Shaping a nanobody against a DUF306 domain

The starting design is a nanobody of 114 residues, and its target is a DUF306 domain-containing protein from Alphaproteobacteria. At the outset, the modelling cannot place the nanobody on the target with confidence. The structures and binding effects described here all come from computation, and none has been measured.

Target sequence: MQATRGSIQFLGRLSGAGELACDGEPMGHATFEIDGFRARTGEVVGSGEIRMTPAELDRAFGRTNLTLTTDEGRVLAVRFSGKRHNASENAAHADITGDLPAAKHWRR

Starting nanobody: QVQLVESGGGLVQVGGSLRLSCVVSGSVYDDYFIGWYRQAPGKRREMVADINDDGTTNYAGSVKGRFTISRDNAKKTSYLQMNNVKPEDTGVYYCRLFDDSFYWGQGTQVTVSS

Here is the predicted structure of the unmutated complex.
């Protein structure tokens, strides 16, 4: 029994590509670079960058229920964080949850 | 509520040095993870350096050997020592903390002039 809280652990970085959608509506092709962490609860969460065309990011930024389906078939929940500095930017920072690799499968 | 305040930014000449500080206020556990990111105009926010509670560090390749991250747990402060700065180091530097949630500071501007 894991009766005590766990510790925070940086797990490594995950990069790849996939398709971003909002409630099933396609938003566009994305590439990503995600830092993975194990929270004290044992949950794996991520913080990273999503790269898309500026127009696609404008449509997606601020939306809820965003999912990124990676080329490997993982379904990630995406929530863009912070604010865009320039509408012509092709990258935005996001908090990532969902079907991230289990803690033991990350590369450091 | 957790807040991060960066300081120490400013104008620095190419080849010079600058030390940034990030002070953490509010309730956090002692084993929080903290790091530094930077963003130049028109560019993505990119990782610069981070440090675990046990002192383990990671650096972006572009700053390795020039920048040093450290932390003082008693003061709840992280430092980023920037040596031999280059024009590409110009940008807003943010600290990021993970303590079951992610927190960002408001940033401090670093401008490298020739």
């Amino acid at each position: 029994m894991q009766a005590t809280r766990g510790s925070i652990q940086f797990l490594g970085r995950l990069s790849g590509a996939g398709e971003l959608a909002c409630d099933g509506e396609p938003m566009g092709h994305a590439t990503f670079e995600i830092d993975g962490f194990r929270a004290r609860t044992g949950e794996v969460v991520g913080s990273g960058e999503i790269r898309m065309t500026p127009a696609e990011l404008d449509r997606a930024f601020g939306r809820t229920n965003l999912t990124l389906t990676t080329d490997e078939g993982r379904v990630l929940a995406v929530r863009f964080s912070g604010k865009r500095h320039n509408a012509s930017e092709n990258a935005a920072h996001a908090d990532i949850t969902g079907d991230l690799p289990a803690a033991k499968h990350w590369r450091r | 509520q957790v807040q991060l305040v960066e300081s120490g930014g400013g104008l620095v000449q190419v080849g010079g040095s600058l030390r940034l500080s990030c002070v953490v206020s509010g309730s956090v556990y002692d084993d929080y993870f903290i790091g530094w990111y930077r963003q130049a105009p028109g560019k993505r926010r990119e990782m610069v350096a981070d440090i675990n509670d046990d002192g383990t560090t990671n650096y972006a390749g572009s700053v390795k050997g020039r920048f040093t991250i450290s932390r003082d747990n008693a003061k709840k402060t992280s430092y980023l020592q920037m040596n031999n700065v280059k024009p590409e180091d110009t940008g807003v530097y943010y600290c990021r903390l993970f303590d079951d949630s992610f927190y960002w500071g408001q940033g401090t501007q670093v401008t490298v002039s020739s």

Residues are numbered consecutively along each chain, without an antibody numbering scheme. Each design makes one swap in the nanobody and is compared with the baseline, the best design up to that point.

The first design swaps F to Y at position 102, in the CDR3 loop, where the original ring has no established target partner. It ranks lower. Tyrosine adds only a hydroxyl group, but the placement remains uncertain, so no contact can be named as the cause.

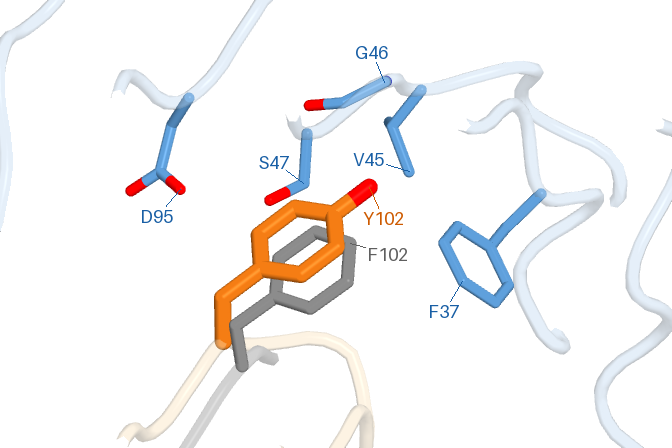
F to Y at position 102 near target F37, V45, G46 and S47, with the old side chain in gray, the new one in orange and the target's residues in blue. These views use one predicted model apiece and draw its polar contacts as dashes; the text goes by what most predictions agree on, which may be fewer bonds.

The same position is next changed from F to E, putting a negative charge in place of the nonpolar ring. Predicted binding is reduced. This design also lacks a reliable pose, which leaves open whether the charge or the missing ring matters.

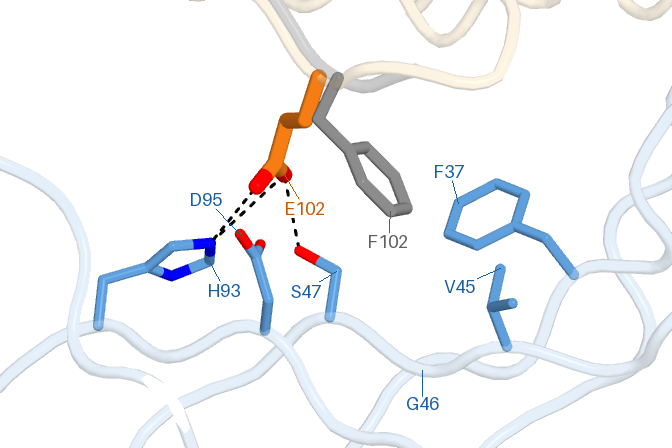
F to E at position 102, with target F37, V45, G46, S47, H93 and D95.

F to L at position 102 keeps the side chain hydrophobic while making it smaller and no longer flat. The swap is expected to hurt. Again there is no dependable interface to inspect, though the result suggests that hydrophobicity alone is not enough here. The starting design remains the baseline.

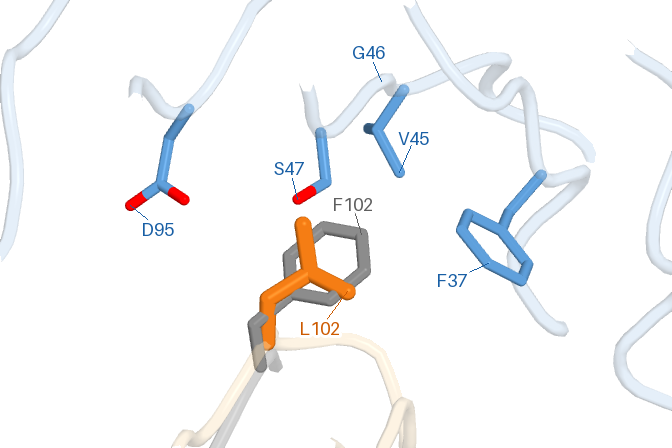
F to L at position 102, beside target F37, V45, G46 and S47.

In CDR1, the next design swaps F to I at position 33, another residue without an assignable contact. It ranks higher and becomes the baseline. The nanobody now takes a confident pose, with I33 lying against the target's I8, Q9 and F37, where a loop meets the face of a sheet. A compact, branched side chain may fit this largely nonpolar spot more easily than a ring, although there is no trustworthy earlier pose for comparison.

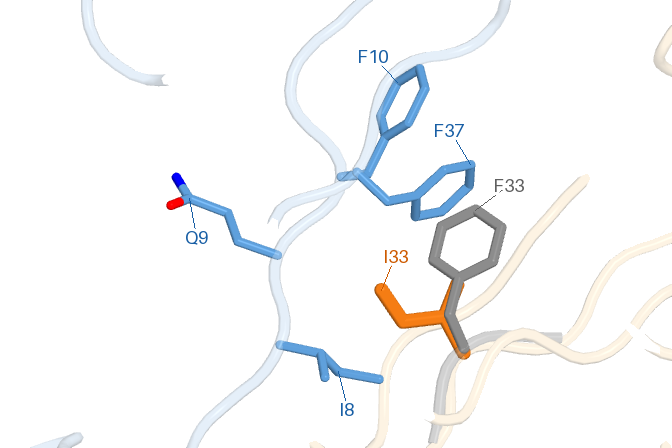
F to I at position 33, with target I8, Q9, F10 and F37.

With I33 in place, Y to R at position 29 replaces a CDR1 tyrosine that rests against the target's loop residue R40. The design ranks lower. The new arginine still touches R40, but brings a positive charge close to another. Repulsion is the likely cost, whereas an aromatic ring can lie along an arginine without that penalty.

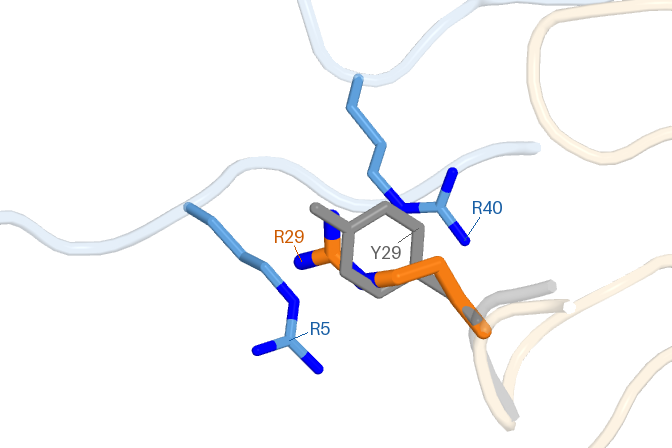
Y to R at position 29, near target R5 and R40.

N to Q at position 58 lengthens a CDR2 side chain that makes no consistent contact with the target. Predicted binding is essentially unchanged, and the baseline keeps its asparagine. Glutamine does reach the target's F10, but a flexible, polar side chain probably gains little from meeting that ring.

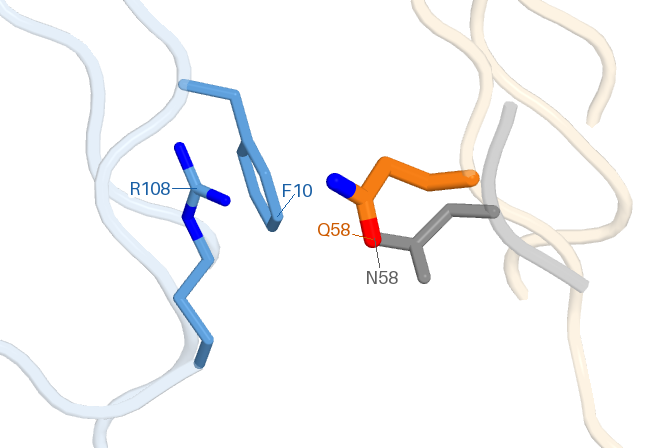
N to Q at position 58, with target F10 and R108.

Another design swaps F to I at position 102. In the current baseline, F102 covers the target's strand residues F37, V45, G46 and S47. Predicted binding is greatly reduced, and the pose becomes uncertain. Because G46 has no side chain, it probably leaves a shallow floor on which a flat ring can lie. That reading fits the earlier losses with leucine and glutamate, and the loss with tyrosine hints that a hydroxyl on the ring is also unwelcome.

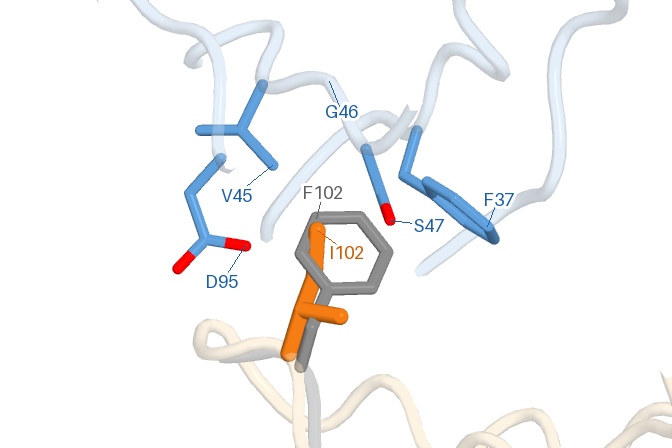
F to I at position 102, with target F37, V45, G46 and S47.

Nearby in CDR3, F to Y at position 98 alters a ring that sits among the target's I8, F37, R38, A39 and V45. This design ranks far lower and cannot be placed reliably. The surroundings of F98 are mostly nonpolar, so the added hydroxyl may crowd them or be buried without a hydrogen-bond partner.

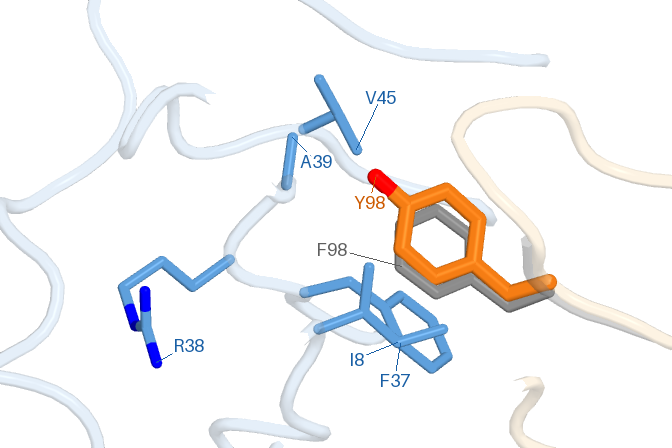
F to Y at position 98, among target I8, F37, R38, A39 and V45.

D to G at position 99 removes a CDR3 side chain that forms a salt bridge with the target's R40. The swap is expected to hurt badly. No clear pose survives. Glycine gives up the negative charge and also frees the backbone, so both weaker attraction and a looser loop could contribute.

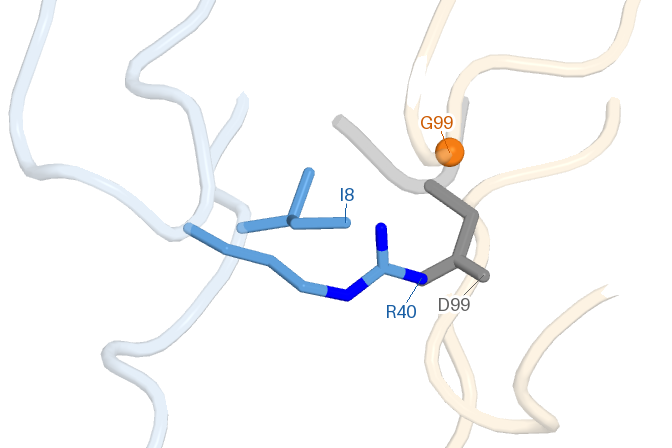
D to G at position 99, near target I8 and R40.

The neighbouring swap is D to A at position 100. This aspartate leans on the target's R40, pairs with its charge and hydrogen-bonds to its backbone. Predicted binding falls steeply, and the model again fails to settle on a placement. A methyl group can supply neither polar interaction, which plausibly accounts for the loss.

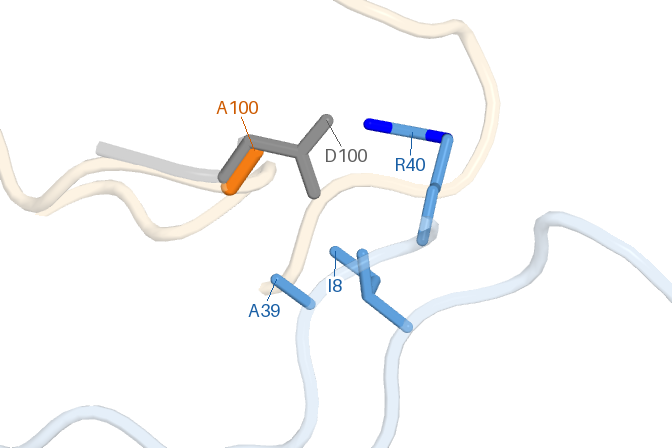
D to A at position 100, with the variant laid onto the earlier design's pose near target I8, A39 and R40.

In CDR1, D to Q at position 31 puts a neutral amide in place of another aspartate paired with the target's R40. The design ranks lower. Q31 touches the target's S7 and makes a backbone hydrogen bond with R40, but these apparently do not repay the missing salt bridge. The area around R40 seems to favor negative charge on the binder, and the baseline still carries I33 as its only change.

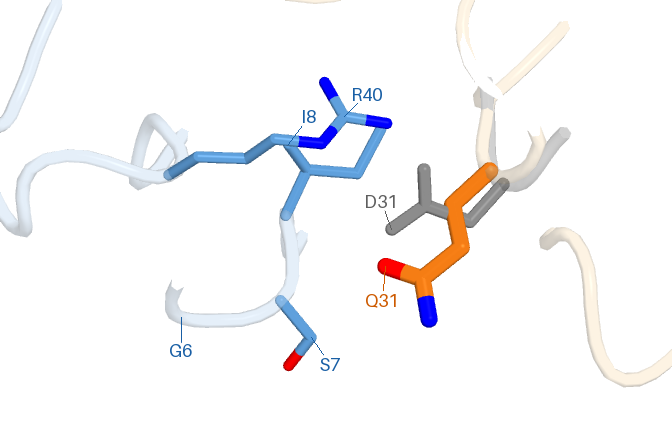
D to Q at position 31, with target G6, S7, I8 and R40.

N to Y at position 58 puts an aromatic ring at the CDR2 site where asparagine has no lasting partner. Predicted binding is improved, and Y58 joins the baseline. The tyrosine lies against the target's F10, while the nanobody's framework residue M47 gains contact with target F10 and D35. Glutamine also reaches F10, without benefit, so the gain probably comes from the broader surface of a ring and the closer packing around it.

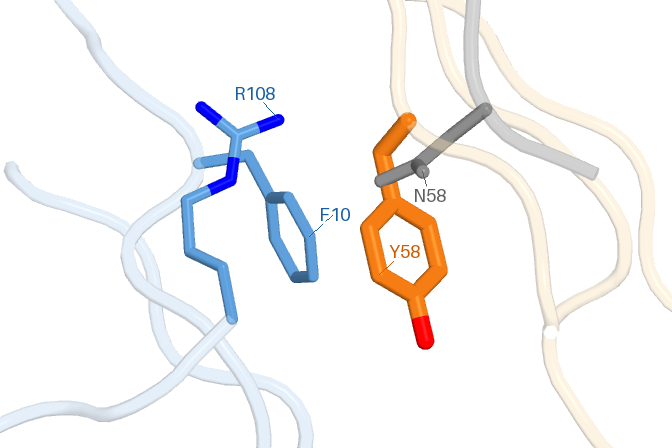
N to Y at position 58, beside target F10 and R108.

On this baseline, D to S at position 99 trades the aspartate bridged to the target's R40 for a small, neutral, polar residue. The swap is expected to hurt. Serine only grazes target I8 and R40, and the nanobody's D100 loses its packing and backbone hydrogen bond with R40. Farther away, the nanobody's R44 shifts its packing from target E33 to R51. Taken with the glycine result, this suggests that aspartate helps hold this stretch of CDR3 against R40.

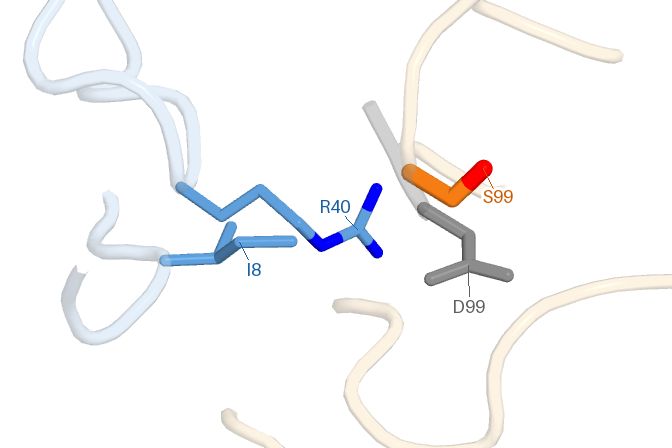
D to S at position 99, near target I8 and R40.

T to I at position 57 changes a CDR2 residue that only brushes the target's R108. The design ranks higher, and I57 is carried forward. Isoleucine has just as little contact with R108, so the contacts do not explain the gain. An effect on the nanobody's own conformation is possible.

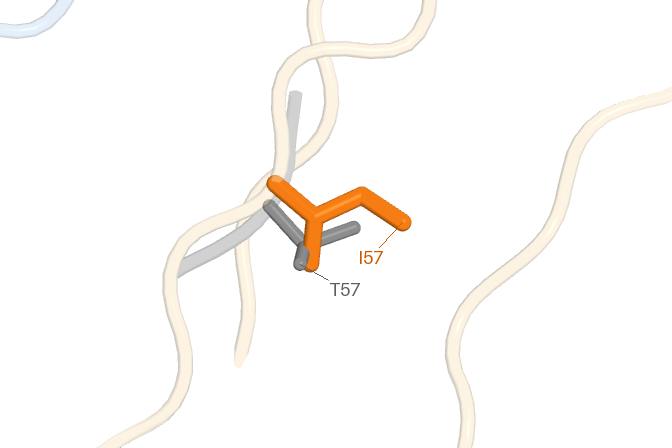
T to I at position 57, with no target residue close enough to be drawn.

Next door, T to D at position 56 replaces another threonine in marginal contact with the target's R108. Predicted binding is improved, making this the new baseline. D56 forms a salt bridge with R108, the likeliest source of the gain. The rest of the interface adjusts too: the nanobody's I33 reaches target F10, its M47 reaches F37, and its N52 hydrogen-bonds to the backbone of I8. In CDR3, F98 loses touch with target R38, D99 loses its salt bridge to R40, and D100 loses its hydrogen bond to the R40 backbone. A favorable swap can therefore give up contacts that look important in an earlier pose.

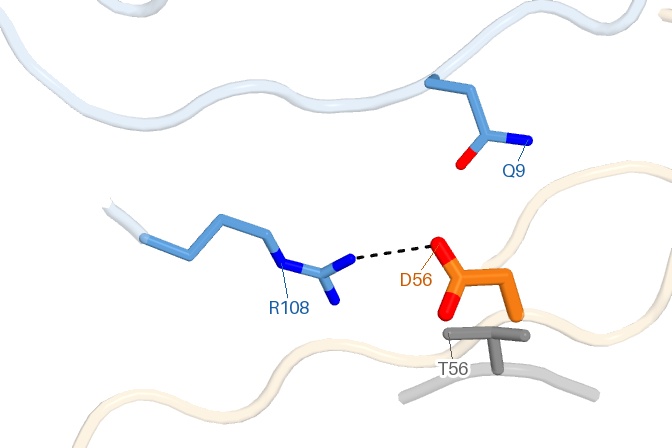
T to D at position 56, with target Q9 and R108.

R to G at position 96 removes a long CDR3 side chain that rests on the target's F37. Predicted binding is about the same, and the baseline retains R96. Glycine makes no regular contact, the nanobody's D50 comes against target F10, and its Y37 loses a hydrogen bond to target D35. Either these changes offset each other or the arginine contributes little.

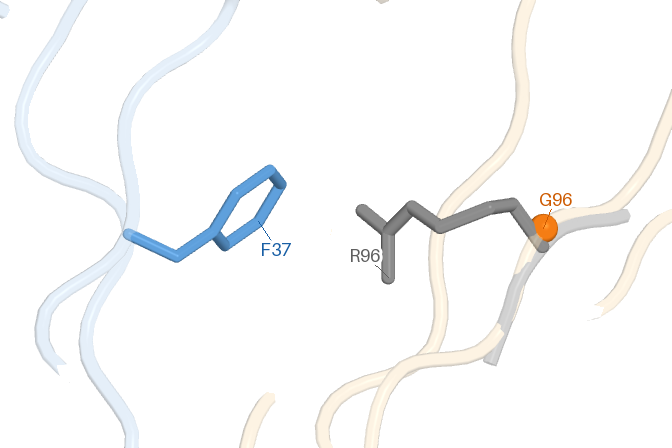
R to G at position 96, beside target F37.

The best design overall combines F to I at position 33, T to D at position 56, T to I at position 57 and N to Y at position 58. It ranks far higher than the starting design and has a confidently predicted interface.

Final nanobody: QVQLVESGGGLVQVGGSLRLSCVVSGSVYDDYIIGWYRQAPGKRREMVADINDDGDIYYAGSVKGRFTISRDNAKKTSYLQMNNVKPEDTGVYYCRLFDDSFYWGQGTQVTVSS

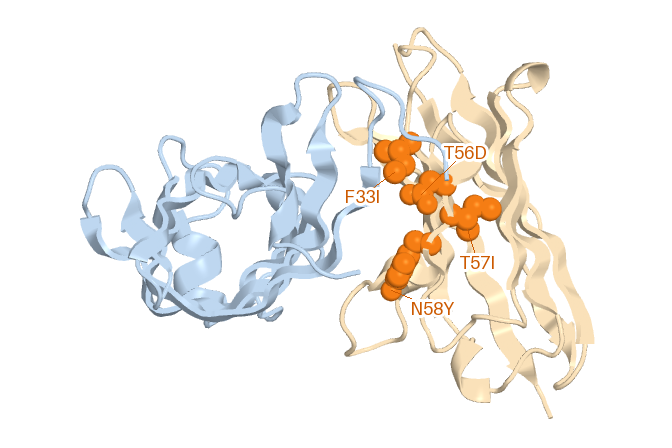
The whole final complex, with the target in pale blue, the nanobody in pale orange and the side chains that differ from the start as orange spheres.

The predictions favor a binder that covers the target's nonpolar patch with closely fitting side chains. Phenylalanine is preferred at position 98, against target I8, A39 and V45, and at position 102, over target F37 and V45 to S47. Isoleucine suits position 33, against target I8 to F10 and F37, and tyrosine suits position 58, against target F10 and R108. The framework also takes part, although untested by swaps: the nanobody's M47 lies on the same patch, and its R44 pairs with target E33 and E49.

At the target's loop arginines, the predictions favor aspartate, at position 31 for R40 and at position 56 for R108, with tyrosine at position 29 alongside R40. D99 and D100 are worth keeping on the evidence of earlier baselines, although in the final model D99 holds R40 only through a backbone hydrogen bond and D100 has no clear contact. Isoleucine is favored at position 57, which makes a backbone hydrogen bond with target R108, while position 96 tolerates losing its side chain. The changes expected to hurt are a positive charge beside R40, removal of the aspartates around it, and replacement of either F98 or F102, even by tyrosine.